Side-chain swaps in a minibinder designed against a Bdellovibrio siderophore biosynthesis protein

The target is a siderophore biosynthesis protein from Bdellovibrio bacteriovorus, or possibly one domain of it: MLGPEFEVYNHRNNSYYAFRPLSFDKDIDLYCKWMQQPYVAQWWGRGQTREDLTRKLITELEDSHQHLYIGLIDGVPASYWERYWISEDVLGNHIQHETFDQGLHFLIGEPEFLGRSHTSSATAAFMKLIFSDSRTQNIIGEPDIRNKAVLTYAEATCFVQRETIQLPERTSAIMVCERERFFSKYSRDPRQLYRASSVTQESVLQASL

The starting design is a 75-residue helical minibinder: SDFQKMNDEELYDSGIEVSKRFMKVVEENPDVTEEQEDYGDDLKFILIEYLMKGVFNDRFKSILSKLESLVNELE

Folding the sequences together gives this model.
Amino acid sequence: MLGPEFEVYNHRNNSYYAFRPLSFDKDIDLYCKWMQQPYVAQWWGRGQTREDLTRKLITELEDSHQHLYIGLIDGVPASYWERYWISEDVLGNHIQHETFDQGLHFLIGEPEFLGRSHTSSATAAFMKLIFSDSRTQNIIGEPDIRNKAVLTYAEATCFVQRETIQLPERTSAIMVCERERFFSKYSRDPRQLYRASSVTQESVLQASL
Amino acid sequence: SDFQKMNDEELYDSGIEVSKRFMKVVEENPDVTEEQEDYGDDLKFILIEYLMKGVFNDRFKSILSKLESLVNELE
Repeated sequence: MLGPEFEVYNHRNNSYYAFRPLSFDKDIDLYCKWMQQPYVAQWWGRGQTREDLTRKLITELEDSHQHLYIGLIDGVPASYWERYWISEDVLGNHIQHETFDQGLHFLIGEPEFLGRSHTSSATAAFMKLIFSDSRTQNIIGEPDIRNKAVLTYAEATCFVQRETIQLPERTSAIMVCERERFFSKYSRDPRQLYRASSVTQESVLQASL
Repeated sequence: SDFQKMNDEELYDSGIEVSKRFMKVVEENPDVTEEQEDYGDDLKFILIEYLMKGVFNDRFKSILSKLESLVNELE
């Protein structure tokens, strides 16, 4: 009965990226699996038991300033996403922001989706979900400054680093994506990731070596 | 660069470096074509995906080599 809340098509890789609200009963096993993977845990918290993660997730679902999602690639659950109001978050006490600015956090849980640009496509698709609220002018990320891969990703898309802030557990780079900068790179059509190309691409040169 | 001889830390650093060099050359060189930029963007985002998960297999090395070759041509 329940379909995804939001879905975007990427015609460049022929995949759909969808997001649905996280359901505790449906998603707790997958949430725990992903949070316990070493490459995730290094940034989200090491050594969390199922009991720890259950309490964390219940607390987060009761918190009205943030919204939790499962990301799907062609109908397959693959990732976990958060969006939240900066003005209602502790982060808002440390940075300049506009009333309807939103933050985001995410992790990609399923390794089998490597090599098809799924991470970048899913992230841009989720940002389209965030920007579907026309009041939101900026998306703000706060990655740990040690996470060079995520910082490089942010620079490669539409984020600009504005400052670094010291928090109790980490030093964060404040990365800001302005709405108009995002839509200079991505389609305004809510169902499409990219605008239609005016140039037909030929078969890529094959490196049959 | 001979990526086949690099350890994981060296491959990670190389992936970061080559991705940043590509972004810089696209910004600074007006002769980069739309096709070259699109091709490089595809390689770059696949590479970053591997970097985020810490996976440095033969596919990673192949993508890294292809992006480095493009960057060398454009610089």

The site on the target has two main parts. One runs from Pro111 to Ser120 and includes a loop, Leu114 to Ser117, with Tyr39 nearby. The other is a mostly helical stretch from Asn147 to Thr157. In the starting design, the binder's first helix lies against this stretch, its second helix spans both parts, and its third reaches the loop. All structures here are modelled, so every effect on binding is a prediction, not a measurement. Each trial is built on and compared with the reference, the best design up to that point.

Trial 1, I16E, makes the design far less likely to bind, by the model. Ile16, on the binder's first helix, packs against target Lys148, whereas glutamate only grazes Lys148 and Thr152. Farther off, binder Glu49 loses a hydrogen bond to target Thr119, and a new salt bridge from binder Asp38 to target Arg12 does not compensate. Position 16 seems to use the hydrocarbon stem of the lysine, which suits a nonpolar partner.

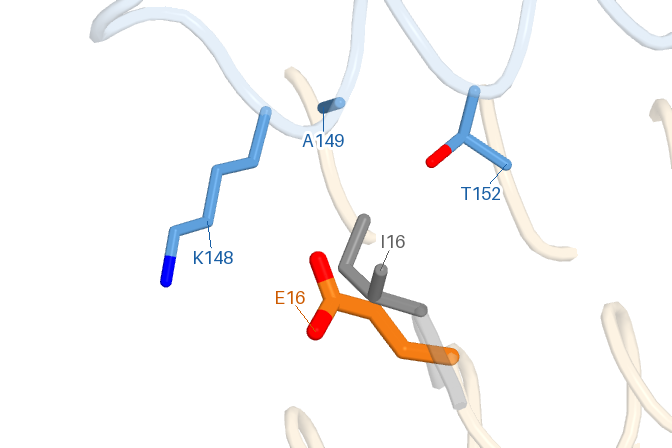
I16E beside target Lys148, Ala149 and Thr152, with the old side chain in gray, the new one in orange and target residues in blue. Each close-up shows one of several predicted models, with close polar atoms joined by dashes; the discussion ignores those that don't recur across predictions.

In trial 2, D13E leaves the modelled interface about as good as before. Asp13, on the first helix, hardly reaches target Lys148, and the longer glutamate forms a salt bridge with it. Such a pair may earn little because both charges are already well solvated by water. The swap is not kept.

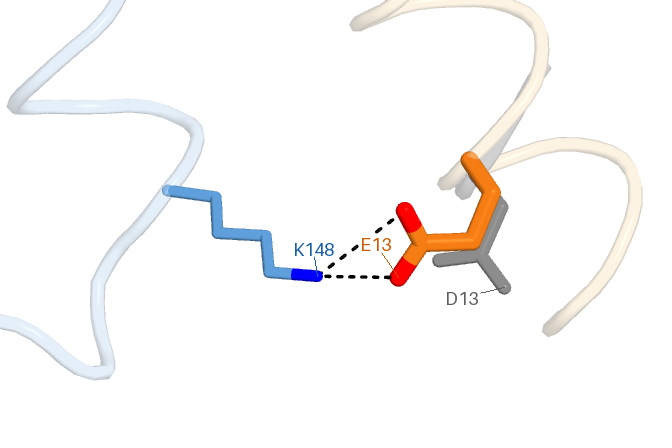
D13E with target Lys148.

With L51F in trial 3, the modelled interface deteriorates sharply. Leu51, on the second helix, only brushes target Ala149, and phenylalanine packs against it. However, binder Met52 loses target Val150, and binder Lys53 loses its hydrogen bond to the backbone of target Glu110. The ring plausibly gains its own contact by displacing its neighbours.

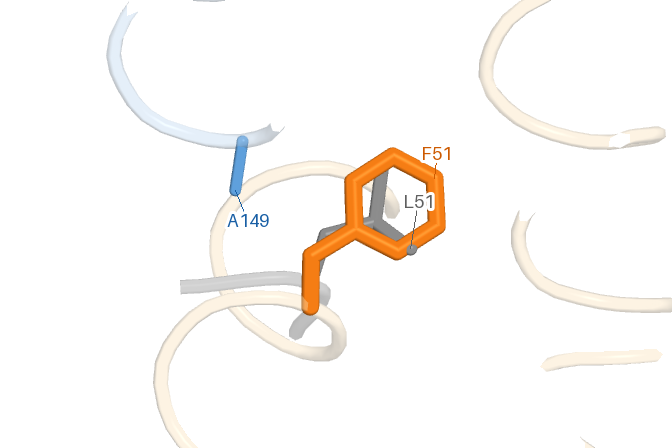
L51F with target Ala149.

Trial 4 tests E34R, and the predicted likelihood of binding is essentially unchanged. Neither glutamate nor arginine at this second-helix position keeps a steady contact with the target, which probably explains why reversing the charge matters so little. The reference stays as it is.

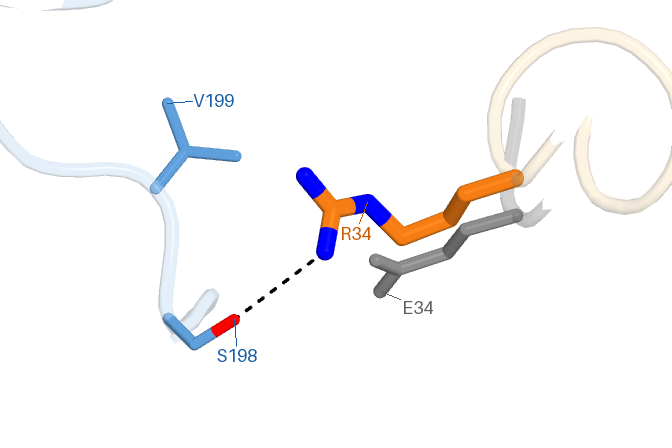
E34R with target Ser198 and Val199.

The pair Y12D/Y50H, in trial 5, is much less likely to bind, by the model. Tyr12, on the first helix, packs against target Lys148 and Ala149 and hydrogen-bonds to the Ala149 backbone, while aspartate holds no lasting contact. On the second helix, Tyr50 rests on target Leu114 and Gly115, and histidine retains only Leu114. Binder Arg59 also loses its bond to the Gly115 backbone. Removing the ring at position 12 looks the more damaging change, but the trial cannot separate the two.

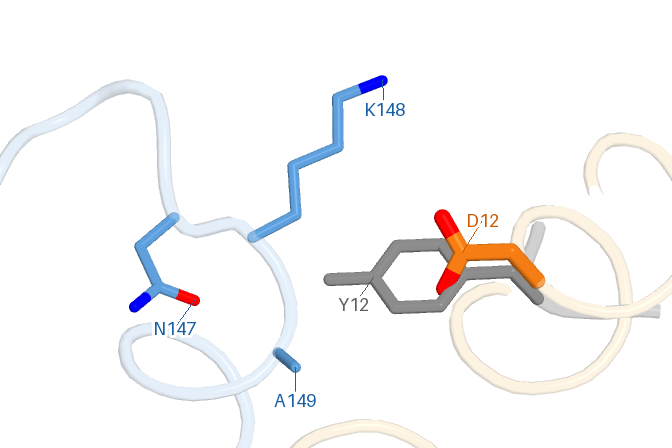
Y12D with target Asn147, Lys148 and Ala149.

In trial 6 the swap is I16V, and the modelled interface deteriorates. Valine still packs on target Lys148, so the contacts alone do not explain the decline. Since it is one carbon smaller than isoleucine, it may cover the lysine less fully. Together with the heavier loss for glutamate, this suggests that binder position 16 needs both nonpolar character and enough bulk.

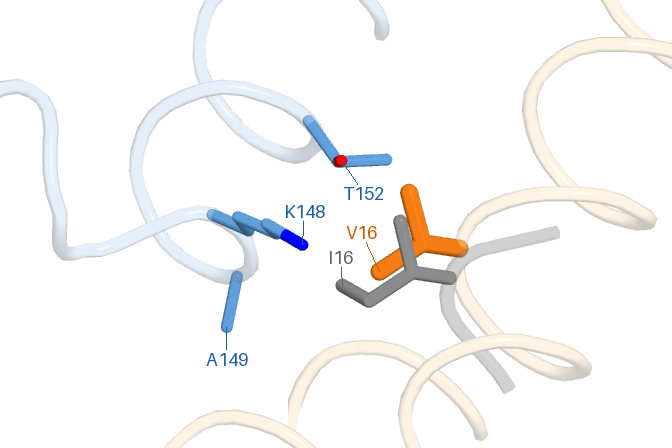
I16V with target Lys148, Ala149 and Thr152.

I46T, in trial 7, makes the design more likely to bind, by the model. Ile46, on the second helix, packs against Gly115 and Ser117 of the target loop, and threonine keeps only Gly115. Other contacts also lapse: binder Glu49 with the backbone of target Ser117, binder Tyr50 with Gly115, and binder Lys53 with target Ile108. The gain therefore does not come from added contacts. A smaller, more polar side chain that is still branched may sit more comfortably against the loop's exposed backbone. This design becomes the reference, and Thr46 is carried forward.

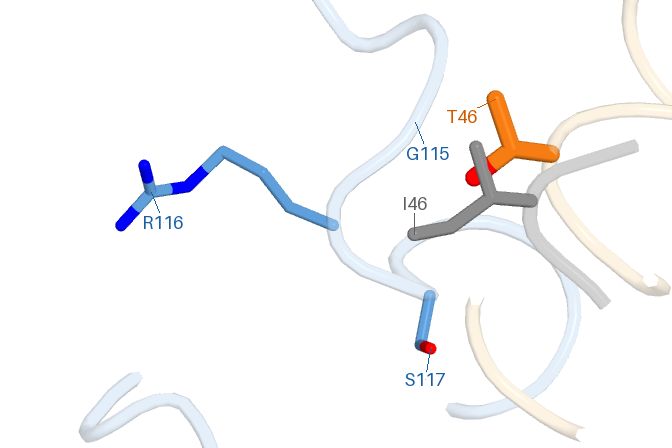
I46T with target Gly115, Arg116 and Ser117.

Trial 8 introduces F45T, which the model finds less likely to bind. Phe45, on the second helix, bridges the two parts of the site by packing against target Ser120, Tyr153, Ala156 and Thr157. Threonine gives these up and touches Ser117 instead, while binder Ile16 picks up target Ala149. The small side chain presumably leaves unfilled the space that the ring occupies.

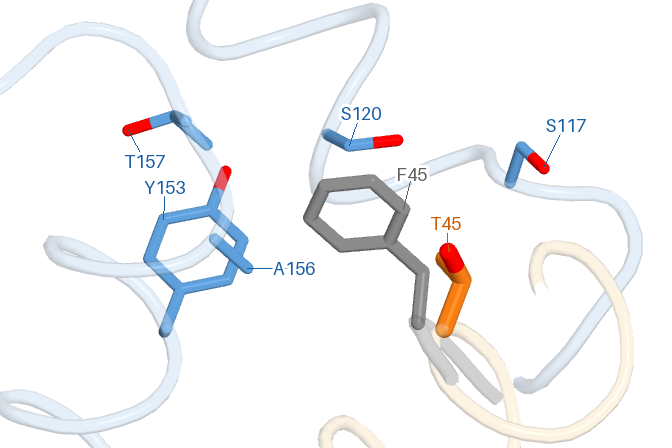
F45T with target Ser117, Ser120, Tyr153, Ala156 and Thr157.

After G54N in trial 9, the modelled interface neither improves nor deteriorates appreciably. Gly54, in the loop following the binder's second helix, has no steady partner, and asparagine just skims target Tyr39 and Gln42. Binder Lys53 regains target Ile108. There appears to be room for a side chain at this edge but little reward, and glycine is retained.

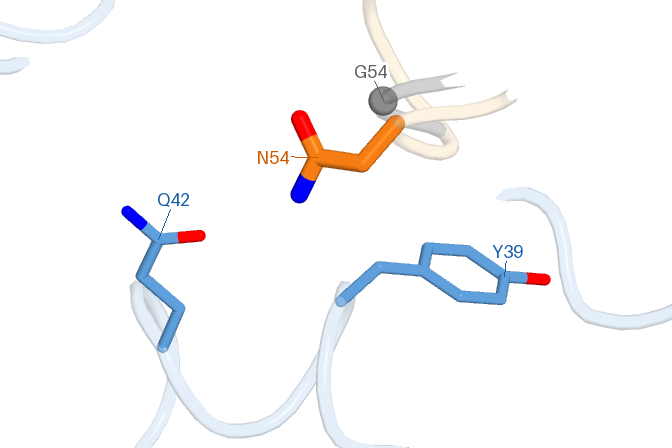
G54N with target Tyr39 and Gln42.

Trial 10 makes the swap D41W, and the modelled interface deteriorates severely. Asp41, on the second helix, forms a salt bridge with target Arg195. Tryptophan trades this for packing on target Ala156, and binder Glu49 loses contact with target Leu114. The cost could come from the missing negative charge or from fitting a bulky ring into a polar margin of the interface.

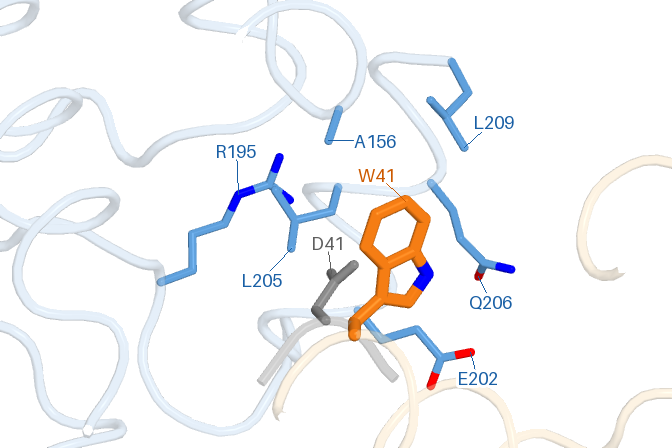
D41W with target Ala156, Arg195, Glu202, Leu205, Gln206 and Leu209.

By the model, E49R in trial 11 leaves the design far less likely to bind. Glu49, on the second helix, packs against target Leu114 and Thr119 and hydrogen-bonds to the backbone of Gly115 and Thr119 and to the Thr119 side chain. Arginine loses these bonds and merely lies against Pro111 and Leu114. Binder Thr46 and Tyr50 also come away from the loop. A carboxylate is well suited to accepting hydrogen bonds from backbone amides and a hydroxyl, and arginine, a donor, cannot take over that role.

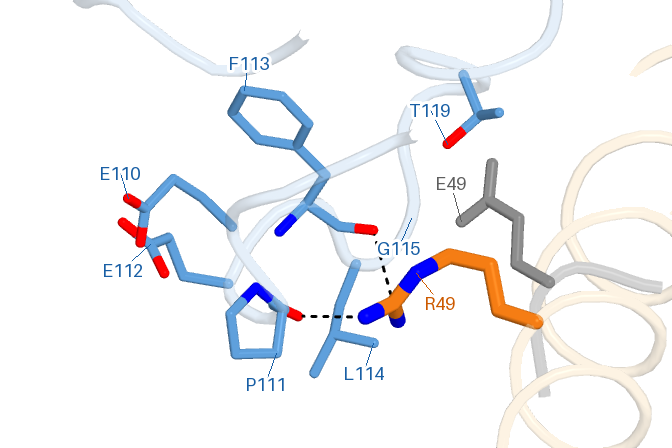
E49R with target residues Glu110 to Gly115 and Thr119.

In trial 12, T46A causes a large deterioration in the modelled interface. Thr46 rests on target Gly115, but with alanine the model cannot place the binder reliably, so no new contacts can be described. Smaller is evidently not always better here. Isoleucine and threonine both branch at the beta carbon, and alanine may offer too little surface to seat the helix against the loop.

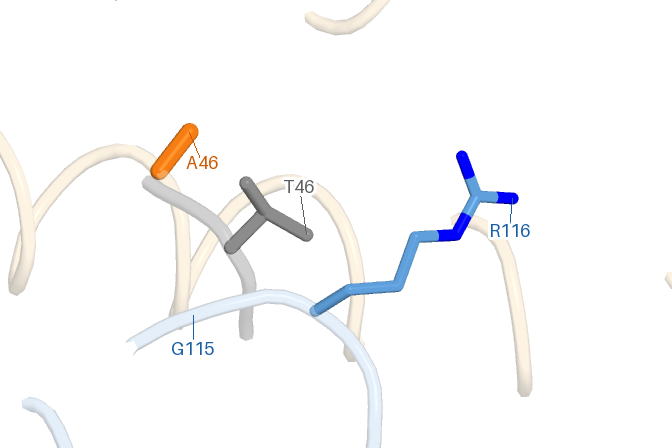
T46A with target Gly115 and Arg116.

Y12F, in trial 13, is about as likely to bind as the reference, by the model. Phenylalanine preserves the packing on target Lys148 and Ala149 but lacks the hydroxyl that bonds to the Ala149 backbone. Binder Ile16 gains contact with target Thr152. The ring thus seems to matter more than the hydrogen bond, consistent with the poor result for the pair containing Y12D. Tyrosine stays.

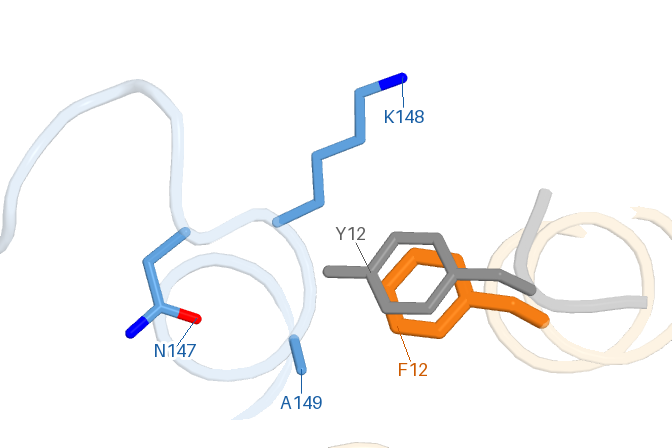
Y12F with target Asn147, Lys148 and Ala149.

Trial 14 combines D38T/E49R, and the modelled interface deteriorates markedly. At position 38, on the second helix, threonine keeps the aspartate's packing on target Arg12 but not its salt bridge with target Arg195. Arg49 again forfeits the glutamate's hydrogen bonds, touching only target Leu114. Binder Thr46 loses target Gly115, binder Lys53 loses target Tyr39, and binder Lys44 comes close to the like-charged target Lys185. E49R alone is enough for a large decline, so the effect of D38T remains unknown.

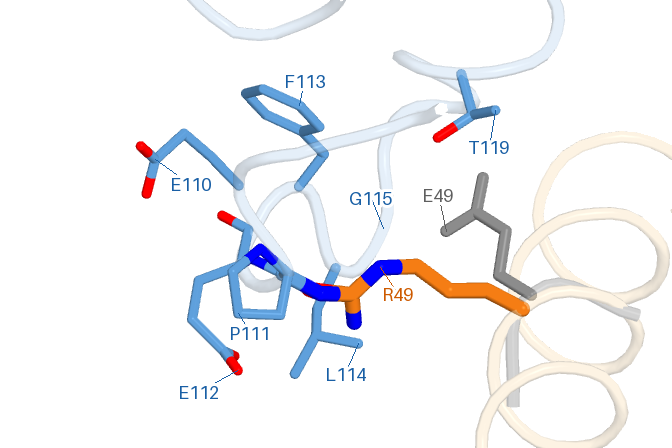
E49R with target residues Glu110 to Gly115 and Thr119.

For S62D/N72D, in trial 15, the modelled interface holds roughly level. Both positions lie on the third helix and make no persistent contact with the target before or after the swaps. Binder Lys53 gains target Ile108 while binder Glu49 loses target Leu114. Added negative charge this far from the site seems to be tolerated without helping, and neither swap is kept.

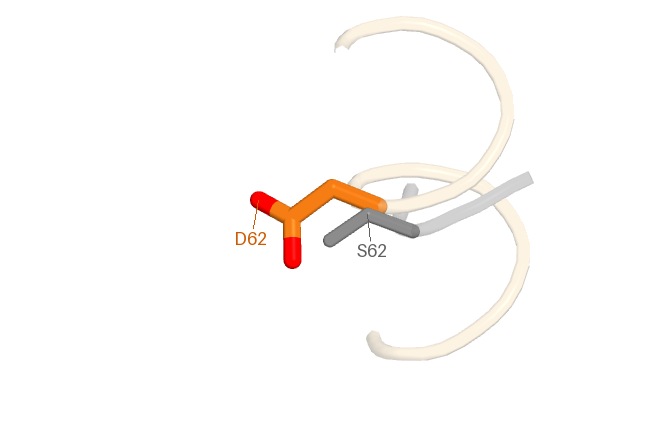
S62D, with no target residue close enough to be drawn.

Trial 16, E34Q/I48V, brings no real change in the predicted likelihood of binding. Glu34 barely reaches target Ser197 in the current reference, and glutamine has no stable contact. Ile48, on the second helix, packs on target Thr152 and Tyr153, while valine packs on Ala149 and Tyr153. Binder Glu49 gains backbone bonds to target Arg116 and Ser117, binder Tyr50 shifts from Leu114 to Gly115, and binder Met52 loses Val150. A smaller aliphatic residue appears acceptable at 48, perhaps because it still meets Tyr153. The reference is unchanged.

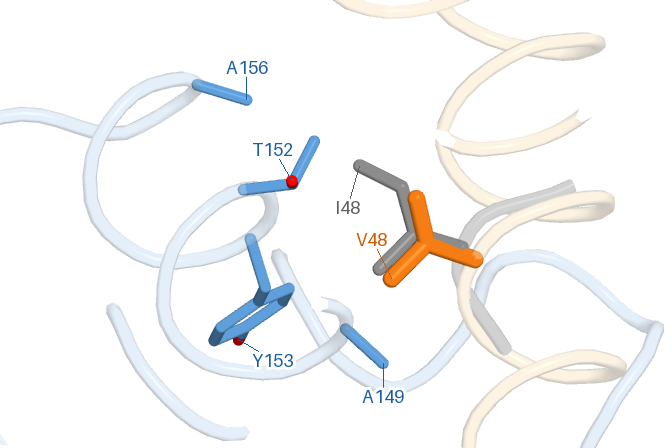
I48V with target Ala149, Thr152, Tyr153 and Ala156.

With E34A/M52N, trial 17 yields a design much less likely to bind, by the model. Alanine at 34 gives up only the faint contact with target Ser197. Met52, on the second helix, packs against target Ala149, Val150 and Tyr153, whereas the shorter, polar asparagine only grazes Ala149 and Val150. Position 34 accepts other swaps, so the uncovering of this nonpolar patch is the likelier cause, although M52N is not tested alone.

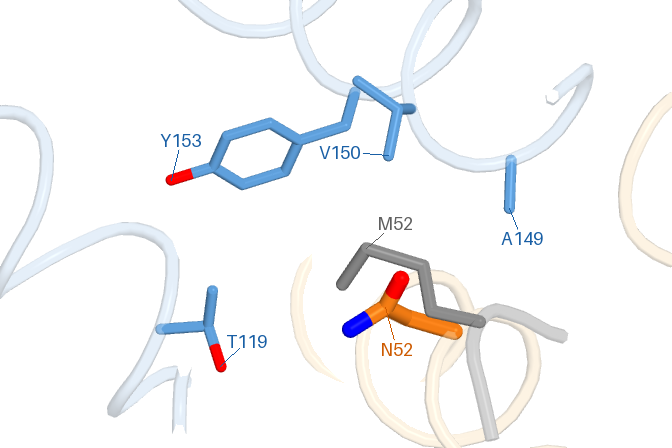
M52N with target Thr119, Ala149, Val150 and Tyr153.

In trial 18, D41E/R59E, the modelled interface improves. Glu41 gives up the salt bridge of Asp41 with target Arg195 and has no steady contact. Arg59, on the third helix, no longer holds the target in this reference, and neither does Glu59. Elsewhere, binder Glu49 gains backbone bonds to target Arg116 and Ser117, binder Tyr50 moves from Leu114 to Gly115, and binder Met52 loses Val150. The same shifts bring no gain in trial 16, so they do not explain the result. A more negative surface near target Arg116 might help, but neither swap can be credited alone. Losing the Arg195 bridge is tolerated here, which suggests that the tryptophan in trial 10 suffers from its bulk or lack of charge. Both swaps are kept.

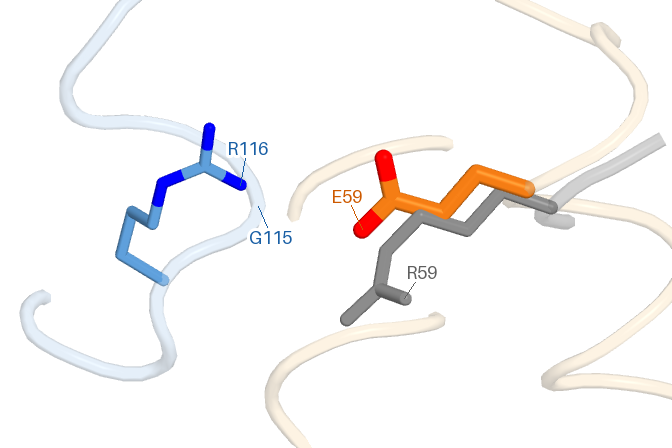
R59E with target Gly115 and Arg116.

The best design overall carries D41E/I46T/R59E. It is more likely to bind than the starting design, by the model, and its interface is predicted with confidence: SDFQKMNDEELYDSGIEVSKRFMKVVEENPDVTEEQEDYGEDLKFTLIEYLMKGVFNDEFKSILSKLESLVNELE

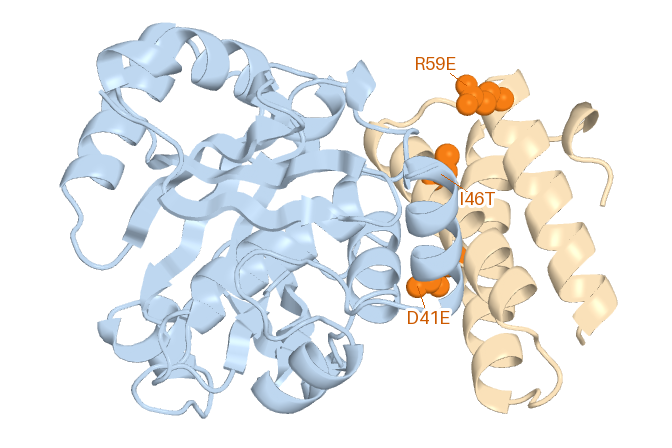
The final complex, with the target in pale blue, the binder in pale orange and the side chains that differ from the start as orange spheres.

For this target, the predictions favor a binder that offers a carboxylate to the loop and nonpolar side chains to the neighbouring helix. Binder Glu49 is the polar anchor, bonding in the final model to the target backbone from Gly115 to Thr119 and to the Thr119 hydroxyl. Beside it, position 46 does best with threonine, ahead of isoleucine and far ahead of alanine, while Tyr50 and Lys53 rest against the same part of the site. Facing the target helix, the predictions favor an aromatic ring at binder position 12, isoleucine at 16 against target Lys148, and phenylalanine at 45 against target Tyr153 and Ala156. Position 48 appears to accept isoleucine or valine, and 52 probably needs a long nonpolar residue such as methionine. Glutamates at 41 and 59 are favored as a pair.

The swaps to avoid are those that put arginine at binder position 49, place an acid at 16, shrink 16 or 45, cut 46 down to alanine, or force a large ring into 41 or 51. An extra salt bridge to target Lys148 and the peripheral changes tried at binder positions 34, 54, 62 and 72 offer little predicted benefit.